The target is a small DUF736 domain-containing protein from Alphaproteobacteria, and the sequence shown may be just one domain of it. The site is a patch of strands and loops, approached here by a nanobody.

Target sequence: MSTIGIFTANADGSFTGDIDTLALKLKKVQIRPVADKASDNHPDYRITCGKANLGAAWLKTSKEGKVYRSVRLDDPSFGRPIDAILIEMDKVETMIWSRSNGSRED

Starting nanobody: EVQLQASGGGLVQAGGSLRLSCAASRSSISNYGIGWYRQAPGKQRELVASIYTNGIALYPDSVKGRFAISRDNAENTVYLQMNSLKPEDTAVYYCNTITSSTPDFWGQGTQVTVSS

Computed backbone of the complex, before any changes:
């Protein structure tokens, strides 16, 4: 598991921060809550950088009650989607990447 | 410096409904994101609903479809409507402002007890 970004939580429910990996350097990434639509799998958040739509996130609670966001980043420039979580660690919202178990595309 | 007071808890049978109130004073509730949290004995406090300054509401999967958060500016109050209650929803419920990190101060909560 690796940290790929640090985010600030905002009062409107959005998160703003940067994503920084070897190949991916994104500034001012925005994770914004969306109003629920008519879909059962509708994401809770949309993720953008500038005009680019990077992906989505879902609000989750661990078995121990810790709130986090499950994050999926997908852009035509990626070879495959990037799965991560956004979780508060030491009062800082931290995006953590981990390699997905059971992925056929690995 | 908003002050928040949670109320409306009680004893209810499984499958029943209850509405909690988070009343604000000293400032308008419309200026804040508000979260409802719960804590059962021996467990960590967990978020169960949030409503932000833009009016968007979010829920974790454990309560999605059963709980509804709303804001009433005329009453300076945020409500949590809890439907289809389960024994697992038994906890002390708290409301607090949503900030950049988990709040350090928590007021009194309101006890919700769901009997089977």
């Amino acid at each position: 598991m690796s940290t790929i970004g640090i985010f600030t939580a905002n009062a409107d429910g959005s998160f703003t921060g940067d994503i920084d990996t070897l190949a991916l350097k994104l500034k001012k990434v925005q994770i914004r809550p969306v109003a629920d639509k008519a879909s059962d799998n509708h994401p809770d958040y949309r993720i953008t950088c500038g005009k680019a739509n990077l992906g989505a996130a879902w609000l989750k609670t661990s078995k121990e009650g810790k709130v986090y966001r499950s994050v999926r980043l997908d852009d035509p420039s990626f070879g495959r989607p990037i799965d991560a979580i956004l979780i508060e660690m030491d009062k800082v919202e931290t995006m953590i990447w981990s390699r997905s178990n059971g992925s056929r595309e690995d | 410096e908003v002050q928040l007071q949670a109320s409306g808890g009680g004893l209810v049978q499984a499958g029943g409904s209850l509405r909690l109130s988070c009343a604000a004073s000293r400032s308008s509730i419309s200026n804040y994101g508000i979260g409802w949290y719960r804590q059962a004995p021996g467990k960590q406090r967990e978020l169960v609903a949030s409503i932000y300054t833009n009016g968007i509401a979010l829920y974790p999967d454990s309560v999605k479809g059963r709980f509804a958060i709303s804001r009433d500016n005329a009453e300076n109050t945020v409500y949590l409507q809890m439907n289809s209650l389960k024994p697992e929803d038994t906890a002390v419920y708290y409301c607090n402002t949503i900030t950049s990190s988990t709040p350090d101060f928590w007021g009194q909560g309101t006890q919700v007890t769901v009997s089977s």

All structures and binding effects described here are computed, not measured. Numbering runs sequentially along each chain, not by an antibody scheme. Residues belong to the nanobody unless marked as the target's.

At the start, the CDR2 loop lies against target D12, G13, P33 to A35, D44 and Y45. CDR3 meets target E88 and K91, and the framework adds further contacts. Each variant is built on and compared with the reference, the best design up to that point.

What does I56F do? In CDR2, I56 packs against target P33, V34 and A35.

Prediction: The calculation strongly disfavors it and cannot place the nanobody reliably. The rigid ring may be hard to accommodate in this particular version of the loop.

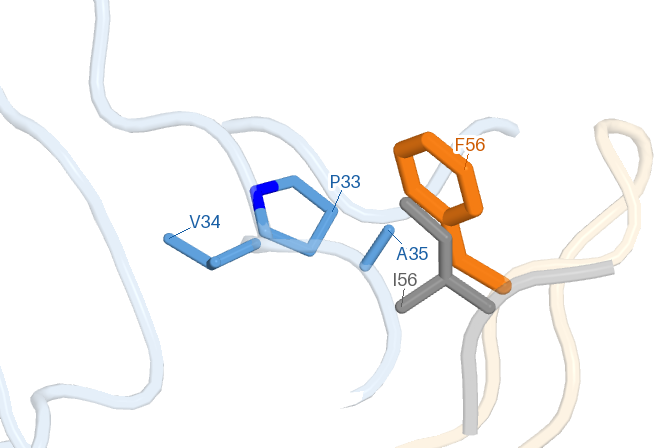
I56F beside target P33, V34 and A35, with the old side chain gray, the new one orange and target residues blue. Only one of the repeated predictions is pictured each time, with dashes for its possible hydrogen bonds; the text goes by what most predictions agree on, which may be fewer bonds.

What happens with L58K? This CDR2 leucine rests against target D44 and Y45.

Prediction: Predicted affinity decreases sharply, and no dependable pose emerges. Although target D44 offers an opposite charge, the position probably suits nonpolar packing better than a long, charged side chain.

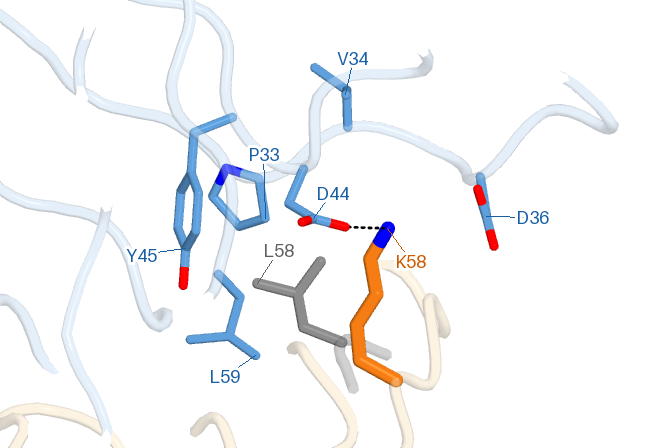
L58K with target residues including D44, Y45 and L59.

How do N54H and D104P fare together? N54 in CDR2 hydrogen-bonds to the backbone of target D12, and D104 in CDR3 forms a salt bridge with target K91.

Prediction: The pair is disfavored, and its placement is uncertain. Proline cannot keep the salt bridge, and histidine may fit the backbone contact poorly. Either could be responsible.

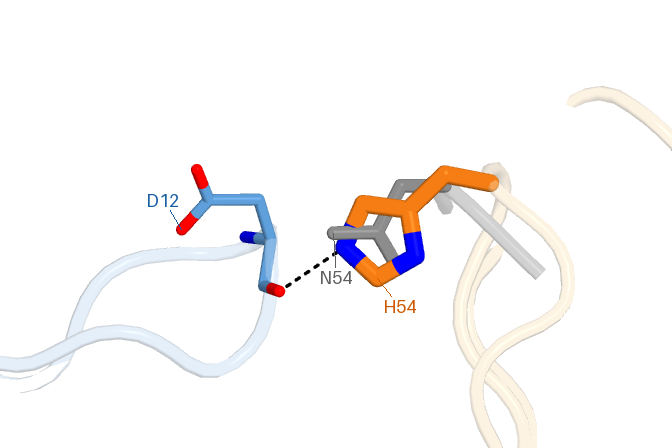
N54H beside target D12.

What about G33R with T99I? G33 in CDR1 grazes target A11, while T99 in CDR3 just reaches target A9.

Prediction: There is a large decrease in predicted affinity, with no reliable pose. Both substitutions add bulk near the same stretch of target, so crowding is a plausible cause.

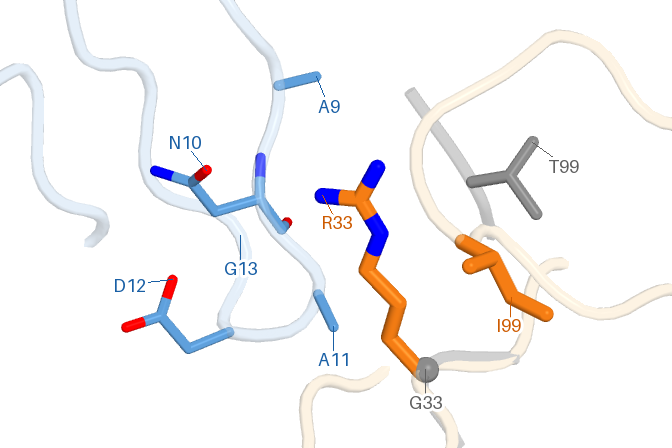
G33R and T99I laid onto the reference pose, near target A9 to G13.

What follows from I98V and S101G, both in CDR3? I98 has no lasting contact with the target, and S101 lies against target K91.

Prediction: The calculation favors this variant, which becomes the reference. V98 still has no lasting contact, and G101 only brushes target E88. These contacts do not explain the gain, though a change in the loop's shape or flexibility might.

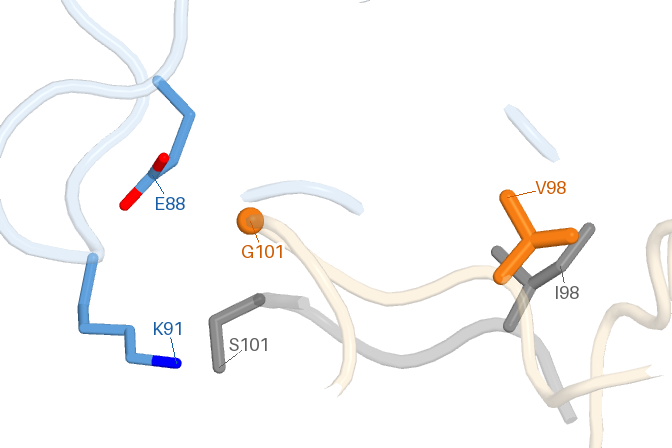
S101G and I98V, shown with target E88 and K91.

How does S28T with L58I compare? S28 in CDR1 makes no consistent target contact, while L58 in this reference packs against target P33, D44 and Y45.

Prediction: Predicted affinity decreases. T28 remains out of steady contact, and I58 keeps the leucine's partners while adding target L59. An extra contact evidently need not mean a better fit, and the loss cannot be assigned to either substitution.

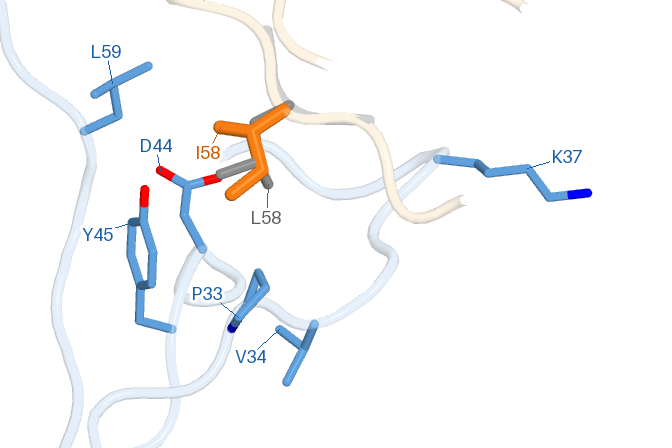
L58I with target residues including P33, D44, Y45 and L59.

What is the effect of I56V with G101S? I56 sits against target P33, V34 and A35, and G101 is at the edge of target E88.

Prediction: This combination is disfavored. The shorter V56 loses target V34, while S101 regains target K91. Thinner packing at 56, the return of serine at 101, or both may account for the result.

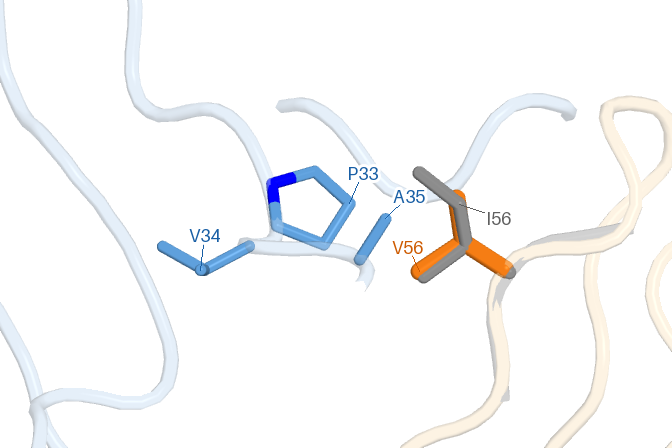
I56V beside target P33, V34 and A35.

What if N54S accompanies I56F? N54 touches target D12 and hydrogen-bonds to its backbone, and I56 contacts target P33 to A35.

Prediction: Predicted affinity increases, and both substitutions enter the reference. S54 keeps the contacts with target D12, F56 packs on target P33 alone, and L58 shifts from target Y45 to target L59.

I56F by itself was strongly disfavored in the starting design, so its effect appears to depend on context. The smaller serine may let the loop settle around the ring, but CDR3 has also changed since that test.

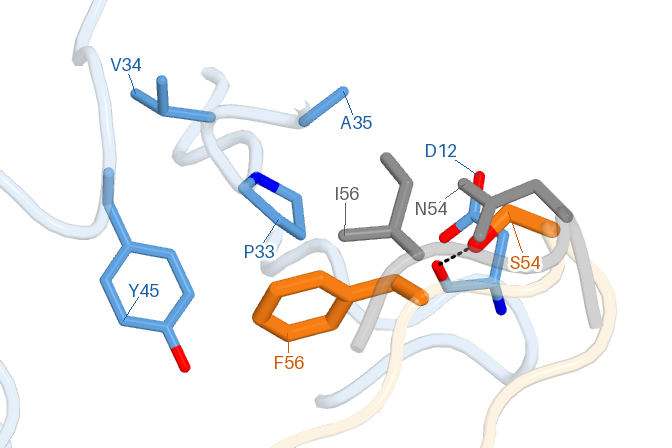
I56F and N54S with target D12, P33, V34, A35 and Y45.

How does the design respond to Y52G and L58R? Y52 in CDR2 covers target A11, D12 and G13, and L58 now contacts target L59.

Prediction: The calculation strongly disfavors the pair and finds no trustworthy pose. Glycine removes a broad packing surface, and arginine puts a charge at 58, as lysine did. Both are plausible liabilities.

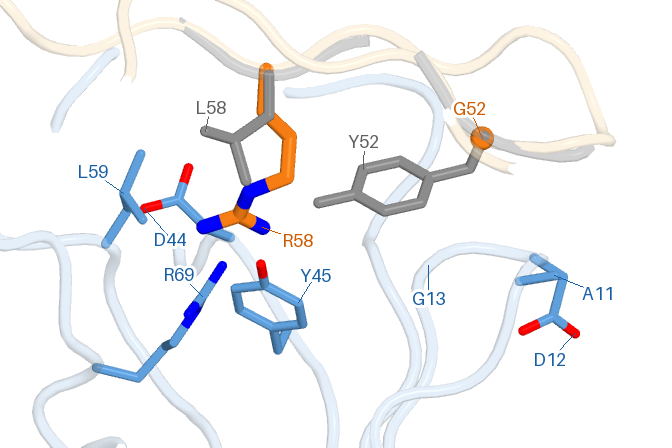
L58R and Y52G laid onto the reference pose, with target residues including A11, D12, G13 and L59.

What do Y52F and S54D do together? Y52 lies over target A11 to G13, and S54 hydrogen-bonds to the backbone of target D12.

Prediction: A steep decrease in predicted affinity comes with an unsettled pose. Phenylalanine keeps the ring but lacks the hydroxyl. Aspartate brings a negative charge close to target D12 and cannot normally donate a hydrogen bond. The two effects are not separated here.

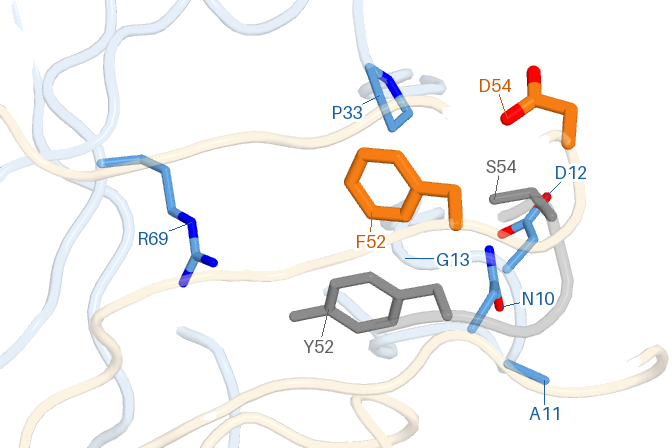
Y52F and S54D with target residues including A11, D12 and G13.

What comes of L58V? In the reference, L58 packs against target L59.

Prediction: The substitution is favored and is carried forward. V58 keeps target L59, and new contacts appear nearby. F56 reaches target Y45, framework P60 packs on target V67, and framework D61 makes a backbone hydrogen bond with target T61. The shorter nonpolar side chain probably lets this face of the nanobody sit closer.

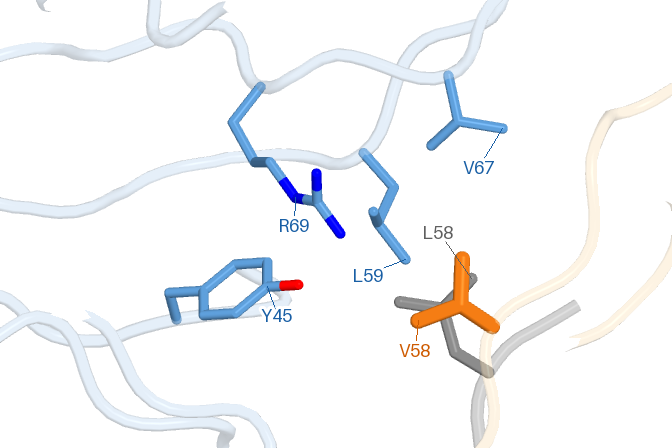
L58V with target Y45, L59, V67 and R69.

What does Y52L change? The tyrosine spans target A11, D12 and G13.

Prediction: Predicted affinity decreases greatly, and the complex has no convincing arrangement. As a single substitution, this ties the loss to position 52. Nonpolar bulk alone seems unable to replace tyrosine's flat ring and hydroxyl.

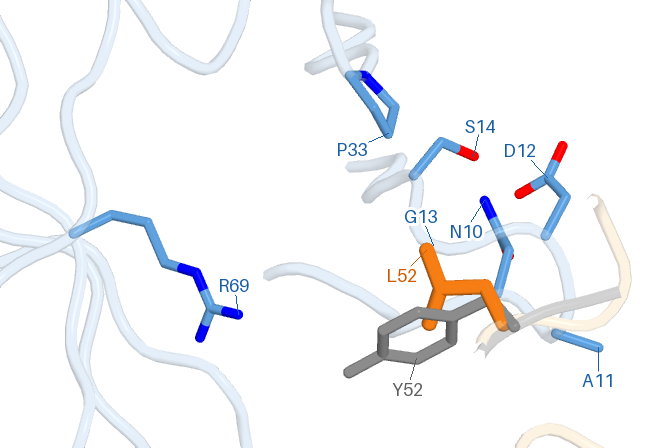
Y52L laid onto the reference pose, with target residues including A11, D12 and G13.

How do S54N and F56T perform? S54 hydrogen-bonds to the backbone of target D12, and F56 contacts target P33 and Y45.

Prediction: The variant is heavily disfavored, with no dependable placement. Threonine offers far less surface to the two target rings. Asparagine made the backbone bond in earlier designs, though it may suit the present loop less well.

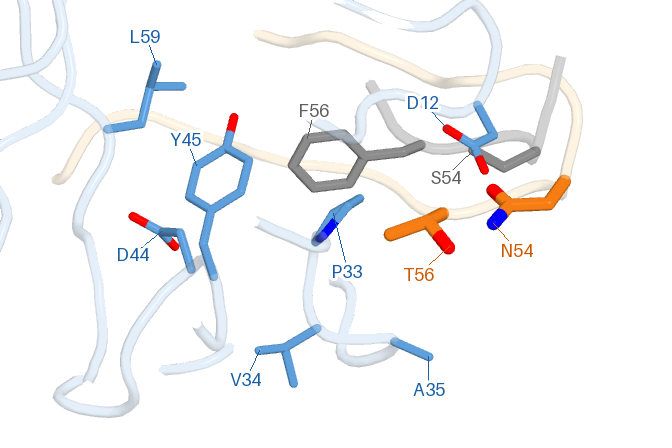
F56T and S54N with target residues including D12, P33 and Y45.

What results from Y52W with T53R? Y52 packs along target A11 to G13. Its CDR2 neighbor T53 touches target A11, pairs with it backbone to backbone, and also hydrogen-bonds to the backbone of target A11 and D12.

Prediction: The decrease in predicted affinity is large, and no pose can be trusted. Two bigger side chains may crowd this close contact, and arginine lacks threonine's well-placed hydroxyl.

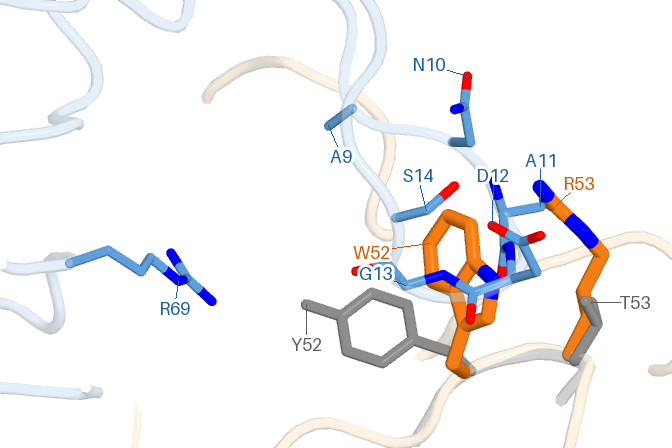
Y52W and T53R laid onto the reference pose, with target residues including A11, D12 and G13.

Where do S54T and G101A lead? S54 contacts target D12 and bonds to its backbone, while G101 skims target E88 and K91.

Prediction: Predicted affinity is essentially unchanged, and the reference stays. T54 keeps the serine's contacts and A101 packs on target K91, but T53 loses its bond to the backbone of target D12. Both small additions may be tolerated, or their effects may cancel.

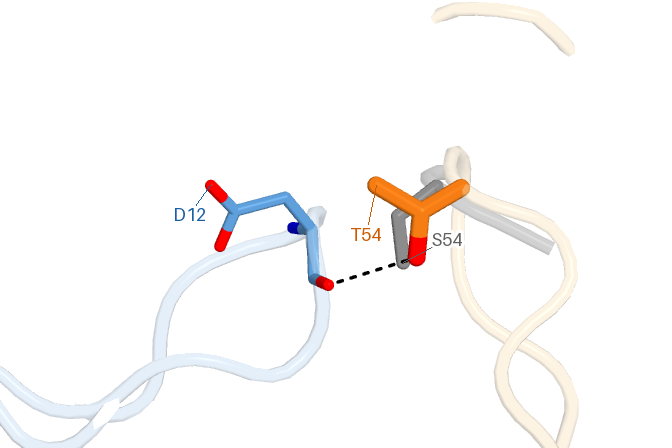
S54T beside target D12.

How does Y52F with S54D fare in the reference carrying V58? Y52 still covers target A11 to G13, and S54 still bonds to the backbone of target D12.

Prediction: The calculation again strongly disfavors this pair and yields no reliable pose. The change at 58 does not rescue it, and the lost hydroxyl and added negative charge both remain possible causes.

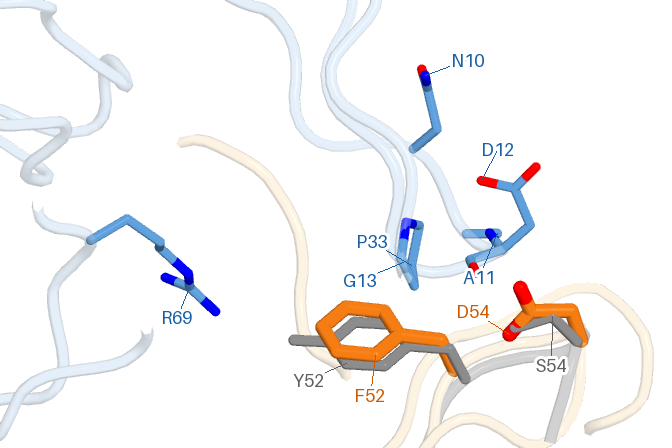
Y52F and S54D laid onto the reference pose, with target residues including A11, D12 and G13.

The best design overall is the L58V variant, which also carries N54S, I56F, I98V and S101G. The calculation favors it far above the starting nanobody, with moderate confidence in the modelled interface.

Final nanobody: EVQLQASGGGLVQAGGSLRLSCAASRSSISNYGIGWYRQAPGKQRELVASIYTSGFAVYPDSVKGRFAISRDNAENTVYLQMNSLKPEDTAVYYCNTVTSGTPDFWGQGTQVTVSS

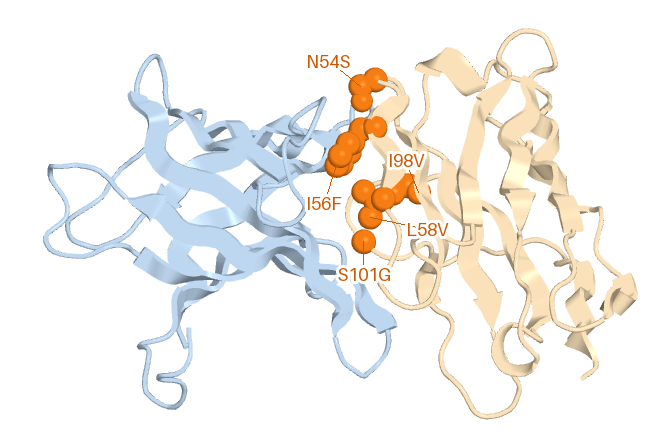
The whole final complex, with the target pale blue, the nanobody pale orange and side chains that differ from the start as orange spheres.

Against this target, the predictions favor an interface carried mainly by CDR2. Tyrosine at 52 covers target A11 to G13, while small hydroxyl-bearing residues, T53 and serine or perhaps threonine at 54, bond to the target backbone there. Phenylalanine at 56 suits target P33 and Y45, though it is favored only alongside other substitutions. Position 58 does best with a short nonpolar valine against target L59, with framework P60 and D61 meeting target V67 and T61.

In CDR3, the favored design pairs V98 with a small residue at 101. S100 bonds to the backbone of target A9, and target K91 is held by a backbone hydrogen bond from T102 and a salt bridge from D104.

The predictions argue against replacing Y52 or placing a positive charge at 58. On the weaker evidence of paired substitutions, they also discourage aspartate or histidine at 54, smaller residues at 56, added bulk at 33, 53 or 99, and proline in place of D104.